# Side-chain changes in a nanobody designed against the MO25-like protein At5g47540

The target was the MO25-like protein At5g47540 from Pentapetalae, possibly a single domain of it.

Target sequence: MLLDRSNSAVMTRYVSSRDNLMILMNLLRESSKSIQIEAFHVFKLFAANQHKPLDIVSILVANRSKLLRLFADFKLDKEDEQFEADKAQVVREIATLEPKEGP

Starting nanobody (VHH), numbered sequentially along the chain like the target: QVQLQESGGGLVQAGGSLRLSCAASGSISNSNFLGWYRQAPGKQRELVAAILFFGITLYANSVKGRFTISRDNAANTVYLQMNSLKPEDTAVYYCNVRRIGPGGEIEDYWGQGTQVTVSS

Predicted complex (target, then binder):
Amino acid sequence: MLLDRSNSAVMTRYVSSRDNLMILMNLLRESSKSIQIEAFHVFKLFAANQHKPLDIVSILVANRSKLLRLFADFKLDKEDEQFEADKAQVVREIATLEPKEGP
Amino acid sequence: QVQLQESGGGLVQAGGSLRLSCAASGSISNSNFLGWYRQAPGKQRELVAAILFFGITLYANSVKGRFTISRDNAANTVYLQMNSLKPEDTAVYYCNVRRIGPGGEIEDYWGQGTQVTVSS
């Protein structure tokens, strides 16, 4: 549908926004597990963006340890293979993300 | 700088519906987060529903399918449509607006709350 293409372009803009990422990381710290799960599913889109702007990369790298600790503590009450697979993929992306700087 | 006032609460029988409104004294069109929280007696305040960027909505599992959050930017108002109400939905409901200021700080605004009471 035409809306799907338009939504994809707008979604790419949103996952490139520093302000949106900061609000979302704030929501990942909510005490409600169901809200944390919902926020995590949105956060996955930031992690999966293959064209991350430098400020997004900088924020993720600067918060790497905090994010990895949060995800290590983040478990569902019920077994959910897809959730654990998604979490593992996000953890790998965050853990291996490199600042745009090198020899 | 933004004042929020909730309305639409009250007493309703289980299975009934209520629509909460949150009127803002200023524009909410630049807000990164529009949300409804609730706090039952003796419990911590919990996020019930939120609108994020691009109209992405989040819902607590306990209200998913029954509650709908929406906004009217022209009216500077956020709504919570609550259907199929249960006694466990009894709480004070708070409107919350968050945005990132020019210096990168979170600007966090709360209303005074509106009581919702659901009788069995």

All structures and binding effects described here were computed, and none was measured.

## Step 1: I56M and G104Y

With I56M in the binder's CDR2 and G104Y in its CDR3, predicted binding was essentially unchanged. The starting design could not be placed reliably on the target, so there were no earlier contacts for comparison. In the variant, the flexible M56 lay against target Y14, and the new Y104 ring lay against target R18. Both are reasonable pairings, but they brought no net benefit, and the starting design remained the current lead.

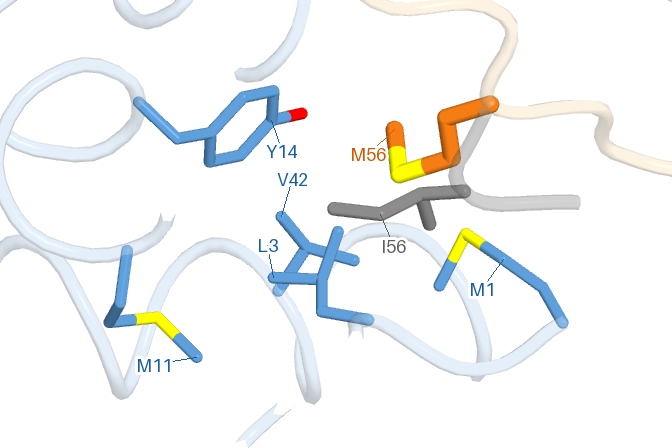
I56M near target L3, M11, Y14 and V42, with the old side chain in gray, the new one in orange and target residues in blue. Throughout, dashed lines are the polar contacts of just the one model drawn; the description keeps to bonds found in a majority of the models.

## Step 2: F53K and I100T

The design carrying F53K in CDR2 and I100T in CDR3 ranked far higher than the current lead. It adopted a defined pose, which the start had lacked. Binder K53 rested against target Y14, as a lysine can by laying its methylene chain along an aromatic ring. Binder T100 sat against target D19 and formed a hydrogen bond with it.

Threonine keeps the branched shape of isoleucine while adding a hydroxyl, which plausibly suits an acidic neighbor better. The gain could not be divided between the two changes, and both were carried forward.

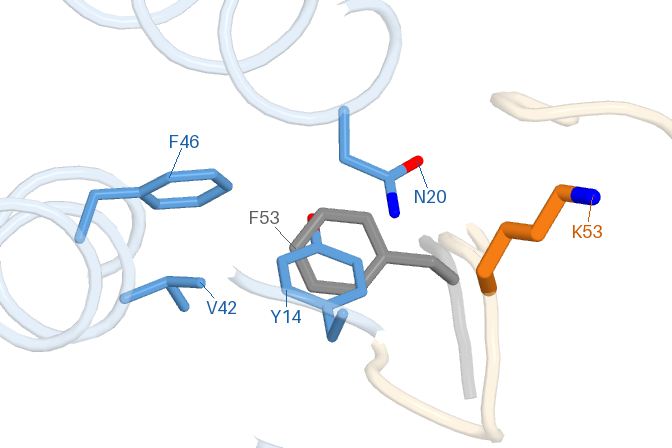
F53K with target Y14, N20, V42 and F46.

## Step 3: I56W

I56W, in CDR2, was predicted to impair binding severely. In the current lead, binder I56 nestled against a hydrophobic patch formed by target L2, Y14 and V42. With tryptophan in its place, the binder no longer had a dependable pose. The indole is also largely nonpolar, so its size and rigidity were the likelier problem. I56 was retained.

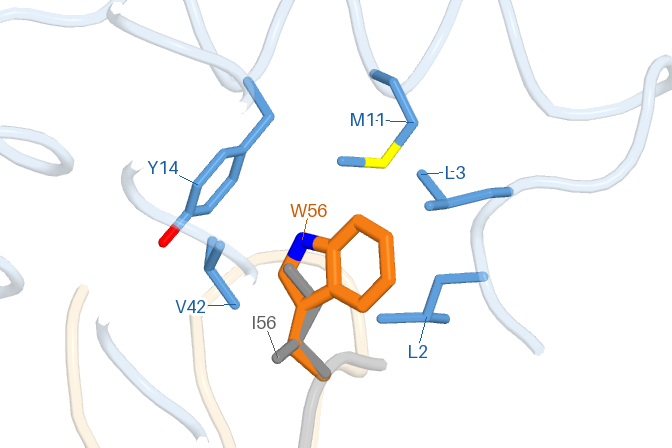
I56W, superimposed on the earlier design's pose, with target L2, L3, M11, Y14 and V42.

## Step 4: N32G, T57N and R98S

Predicted binding was much weaker after N32G in CDR1, T57N in CDR2 and R98S in CDR3. Binder N32 had hydrogen-bonded to target N20 and leaned on target I23, which binder R98 also contacted. Binder T57 had only grazed target E38. The variant's placement was too uncertain to assign new contacts. Shortening two side chains around I23 may have left that hydrophobic residue poorly covered, but no single change could be blamed, and the set was discarded.

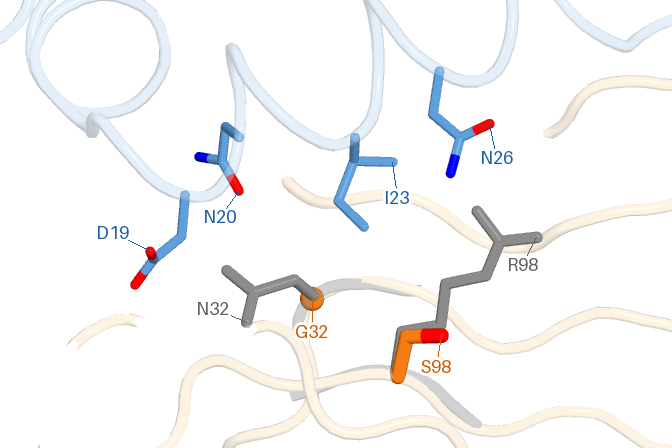
N32G and R98S, overlaid on the earlier design's pose, with target D19, N20, I23 and N26.

## Step 5: L58V

The modelled interaction became far weaker with L58V alone. Binder L58, in CDR2, had lain against target E38, and the valine variant settled into no clear pose. Valine is one carbon shorter and branches closer to the backbone, so it may not have reproduced the fit of leucine along this helical part of the target. The leucine stayed.

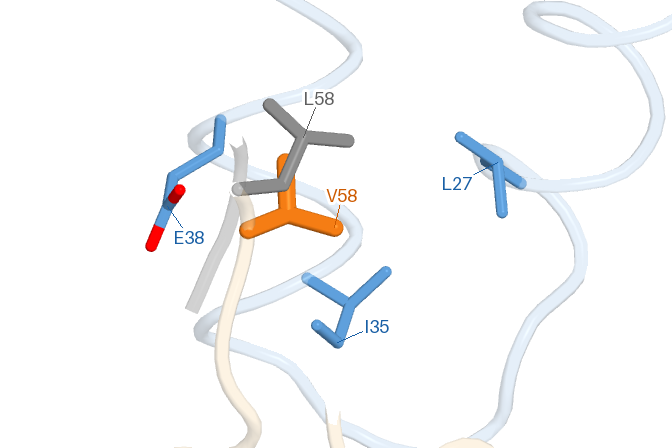
L58V beside target L27, I35 and E38.

## Step 6: N32G and P102L

Pairing N32G in CDR1 with P102L in CDR3 was predicted to improve binding. Binder position 32 gave up its hydrogen bond to target N20 and kept only a marginal contact with target I23. Neither proline nor leucine at binder position 102 touched the target consistently.

The new contacts arose elsewhere. Binder Y37, in the framework, formed a hydrogen bond to target E30, and binder I106, in CDR3, settled against the hydrophobic target residues M22 and I23. Introducing a glycine and removing a proline both loosen the backbone, which may have let the loops seat differently. N32G was evidently compatible with a gain, despite its presence in step 4. This variant became the current lead.

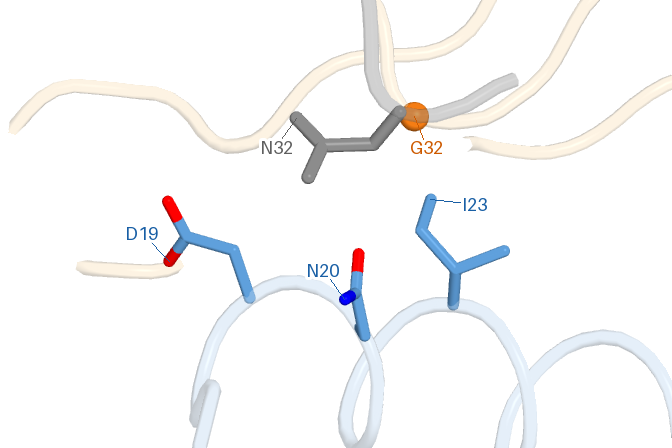
N32G near target D19, N20 and I23.

## Step 7: K53D and Y59R

Two CDR2 changes, K53D and Y59R, gave a design that ranked lower. Binder D53 stayed against target Y14 and also contacted target N20, forming a hydrogen bond to it. Binder Y59 had brushed target I35 and E38, whereas R59 made no lasting contact, even with an acidic residue nearby. The added hydrogen bond did not offset whatever was lost through the shorter, oppositely charged residue at 53 or the missing ring at 59. Neither change was kept.

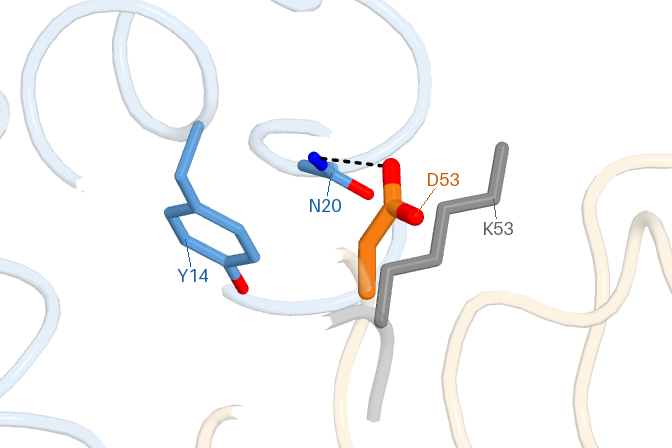
K53D with target Y14 and N20.

## Step 8: K53S and T57K

K53S together with T57K, both in CDR2, was expected to hurt binding considerably. Binder S53 still touched target Y14 and gained a hydrogen bond to target N20. Binder K57, like the threonine before it, only skimmed target E38 and formed no salt bridge. Farther away, binder I106 lost its packing against target M22 and I23.

That loss of hydrophobic contact may account for the decline, although it could not be traced to either change individually. The current lead was unchanged.

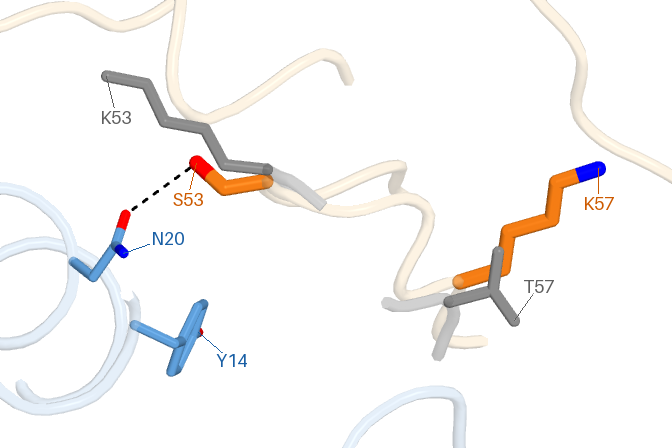
K53S and T57K, shown with target Y14 and N20.

## Step 9: I56Y

The I56Y variant ranked far below the current lead. Binder I56 had been seated against target Y14, whereas the tyrosine contacted L3 in the target's N-terminal loop instead. Taken with step 3, this suggested that a large aromatic ring fits poorly in the space beside Y14. The slimmer methionine had been neutral in step 1, though alongside another change and in a design that was already poorly placed. Isoleucine was again retained.

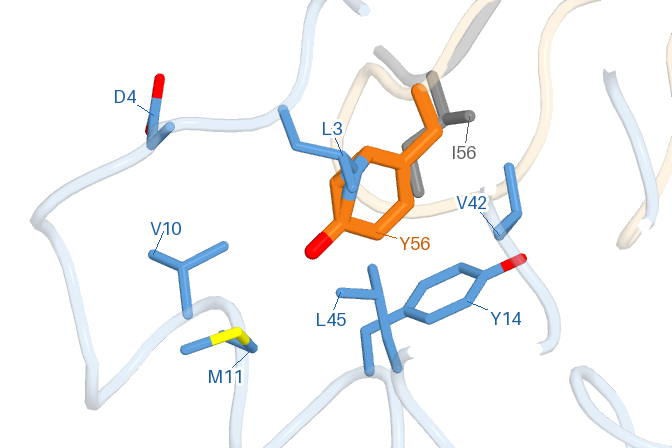
I56Y among target L3, V10, M11, Y14, V42 and L45.

## Step 10: K53S, L58T and Y59F

With K53S, L58T and Y59F combined in CDR2, predicted binding was weaker. Binder S53 contacted target Y14 and hydrogen-bonded to it, T58 remained against target E38, and F59 made a glancing contact with target S34 in place of I35 and E38.

The whole pose also shifted. Binder F33 moved from target I23 to I35, binder F54 left target R13 and gained M11, binder L52 met target E38, and binder I56 lost target Y14. The new arrangement apparently did not make up for the packing it displaced, and the changes were dropped.

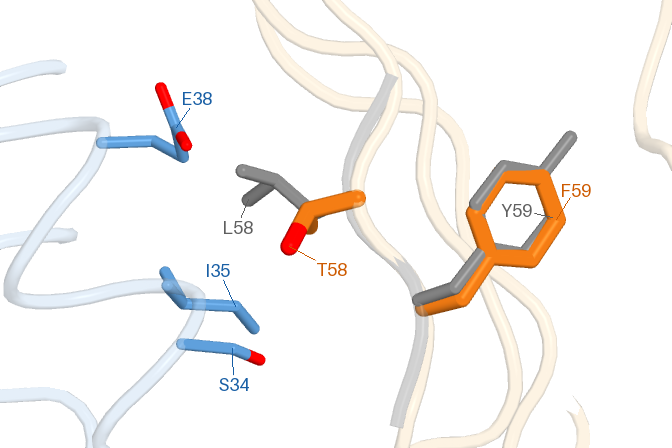
L58T and Y59F with target S34, I35 and E38, the earlier binder being superimposed on the new pose.

## Step 11: R98K

The modelled interaction grew stronger with the single CDR3 change R98K. Binder R98 had formed a hydrogen bond to target N26 and a salt bridge with target E30. K98 had neither, and only lightly touched target I23, N26 and L27. The contacts therefore did not explain the gain. One possibility is that lysine, which keeps the charge without the broad guanidinium group, was easier to accommodate beside this helix. K98 was carried forward.

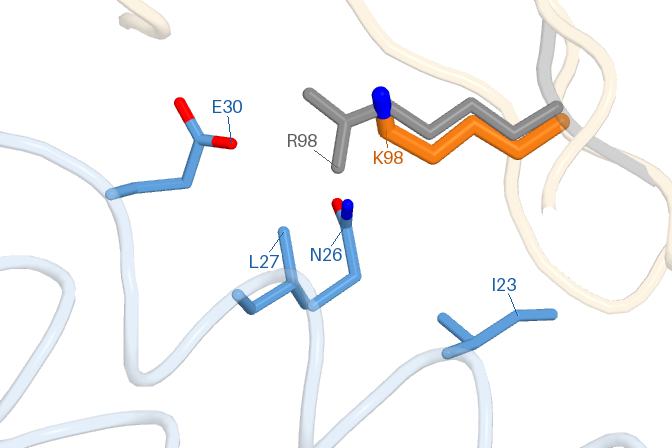
R98K alongside target I23, N26, L27 and E30.

## Step 12: F54Y, R99E and G101R

F54Y in CDR2, with R99E and G101R in CDR3, was expected to help binding. Binder Y54 lay against target V10, R13 and Y14, just as the phenylalanine had. Binder position 99 made no persistent contact with either charge, and position 101 stayed at the fringe of target R18. The only addition was that binder T100 now also packed against target I23, perhaps through a small adjustment of CDR3. The individual contributions were not resolved at this step, and all three changes entered the current lead.

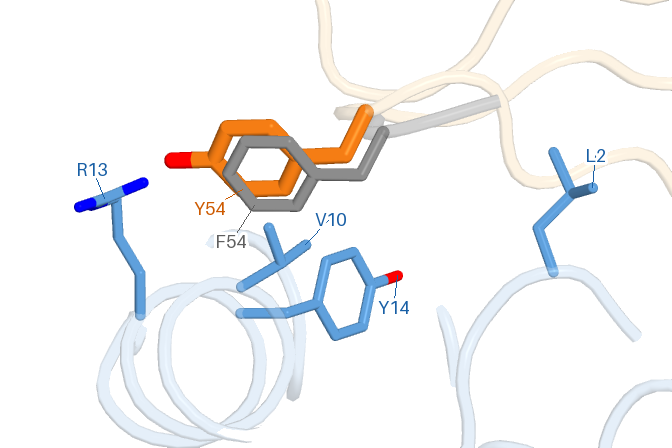
F54Y with target L2, V10, R13 and Y14.

## Step 13: L52P

Predicted binding fell sharply with L52P in CDR2. Binder L52 had been in only slight contact with target Y14, I23 and L24, yet the proline variant could not be positioned with any certainty. Proline removes a backbone NH and restricts the chain, so it may have distorted the segment that presents binder K53, Y54 and I56 to the target. The change was rejected.

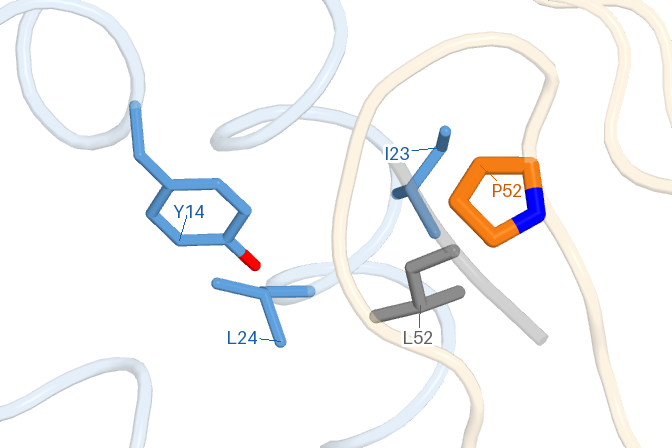
L52P near target Y14, I23 and L24.

## Step 14: G32N, K53F and K98R

Restoring three starting residues through G32N, K53F and K98R produced a design that ranked much lower. In the current lead, binder G32 grazed target I23, K53 lay along target Y14, and K98 by now packed against I23. After the reversions the pose was ill-defined, as it had been at the start. This agreed with the earlier gains involving these positions, but did not show which reversion cost most. The current lead stood.

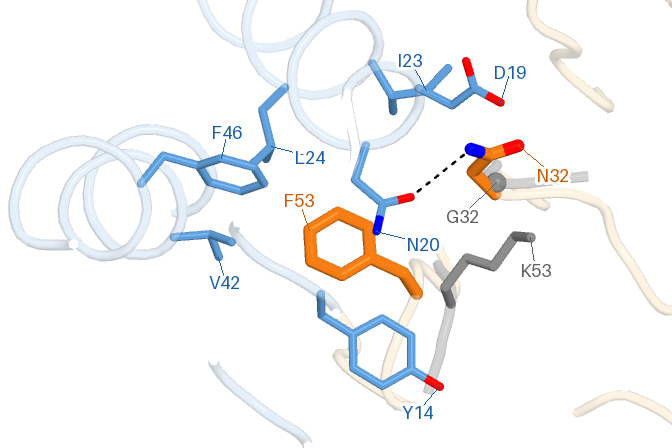
K53F and G32N with target Y14, D19, N20, I23 and L24.

## Step 15: K98L and R101E

The CDR3 changes K98L and R101E were predicted to impair binding strongly. Binder K98 had rested on target I23 and R101 had just reached target R18, but the variant yielded no trustworthy pose. Leucine beside I23 and glutamate near R18 both look complementary, so simple pairwise chemistry did not explain the result. Replacing two positive charges with a neutral and a negative one may have disturbed the loop or disfavored its approach to target D19 and E30. Both changes were discarded.

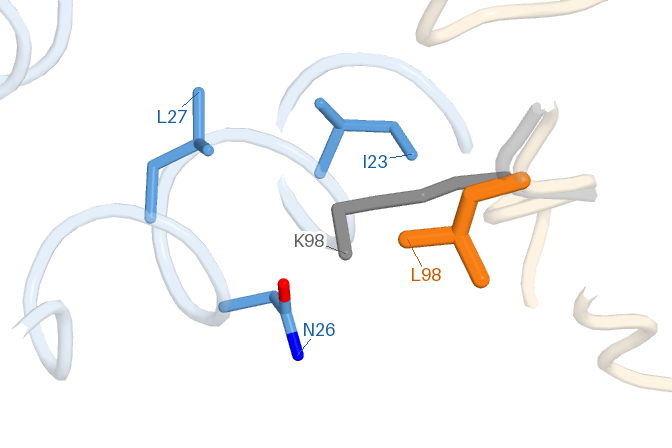
K98L, laid over the earlier design's pose, with target I23, N26 and L27.

## Step 16: Y54F

Y54F, in CDR2, made the modelled interaction weaker. Both rings packed against target V10, R13 and Y14, so the contacts did not distinguish them. Because this reversion was made alone, it showed that the predictions favored the tyrosine hydroxyl and suggested that F54Y had contributed in step 12. A polar ring edge may suit a site bordered by target R13, although no hydrogen bond was identified. Y54 was kept.

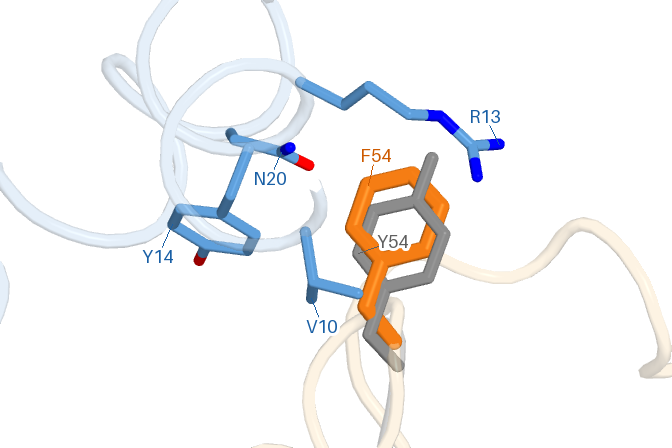
Y54F with target V10, R13, Y14 and N20.

## Step 17: F33L, L58R and Y59R

The combination of F33L in CDR1 with L58R and Y59R in CDR2 ranked far lower. Binder F33 had covered target I23 and L27, L58 had lain against target E38, and Y59 had formed a backbone-mediated hydrogen bond with E38. No credible pose remained in the variant. A smaller residue over the hydrophobic pair and two bulky cations in CDR2 could each have contributed, and the changes were not adopted.

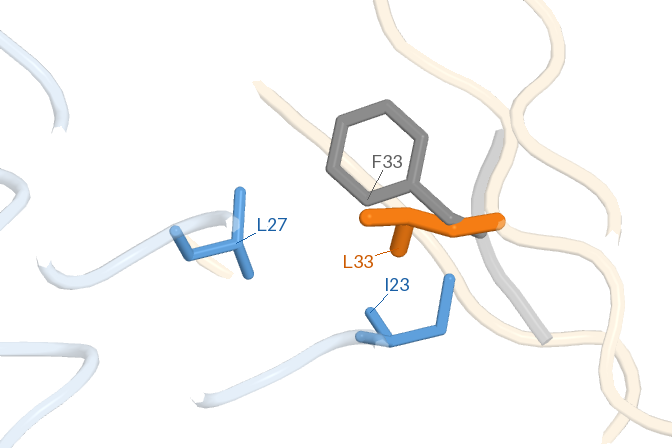
F33L, placed on the earlier design's pose, with target I23 and L27.

## The final design

The best design was the one from step 12, carrying N32G, F53K, F54Y, R98K, R99E, I100T, G101R and P102L. It ranked far higher than the start, and its interface was predicted with confidence.

Final sequence: QVQLQESGGGLVQAGGSLRLSCAASGSISNSGFLGWYRQAPGKQRELVAAILKYGITLYANSVKGRFTISRDNAANTVYLQMNSLKPEDTAVYYCNVKETRLGGEIEDYWGQGTQVTVSS

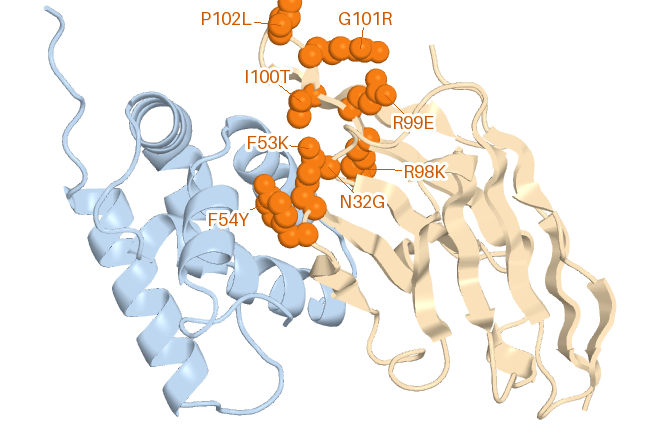
The whole final complex, with the target in pale blue, the binder in pale orange and the side chains that differ from the start as orange spheres.

## What the predictions favored on this target

Around target Y14, the predictions favored binder K53 along the ring, a tyrosine at 54 across target V10, R13 and Y14, and a compact aliphatic residue at 56 against target L3 and Y14. Around target I23, they favored broad nonpolar coverage from binder F33, which also met target L27, from I106, which also met target M22 and N26, and from K98, which was preferred to arginine. Binder T100 added to this coverage while supplying a small hydrogen-bonding side chain for target D19, and L102 made a backbone-mediated hydrogen bond with target R18.

At target E38, binder L58 provided packing, Y59 a backbone-mediated hydrogen bond and framework K64 a salt bridge. The framework also covered target I35 with L47 and A60 and hydrogen-bonded to target S34 through N61, though these framework positions were never varied.

The clearest things to avoid, each tested alone, were tryptophan or tyrosine at binder position 56, valine at 58, proline at 52 and loss of the hydroxyl at 54. Designs with aspartate or serine at 53, or with new positive charges at 57 to 59, also ranked lower, although those changes always came with others. Overall, the predictions favored well-fitted packing on target Y14 and I23, and an extra hydrogen bond or a seemingly matched charge was no reliable guide to a better design.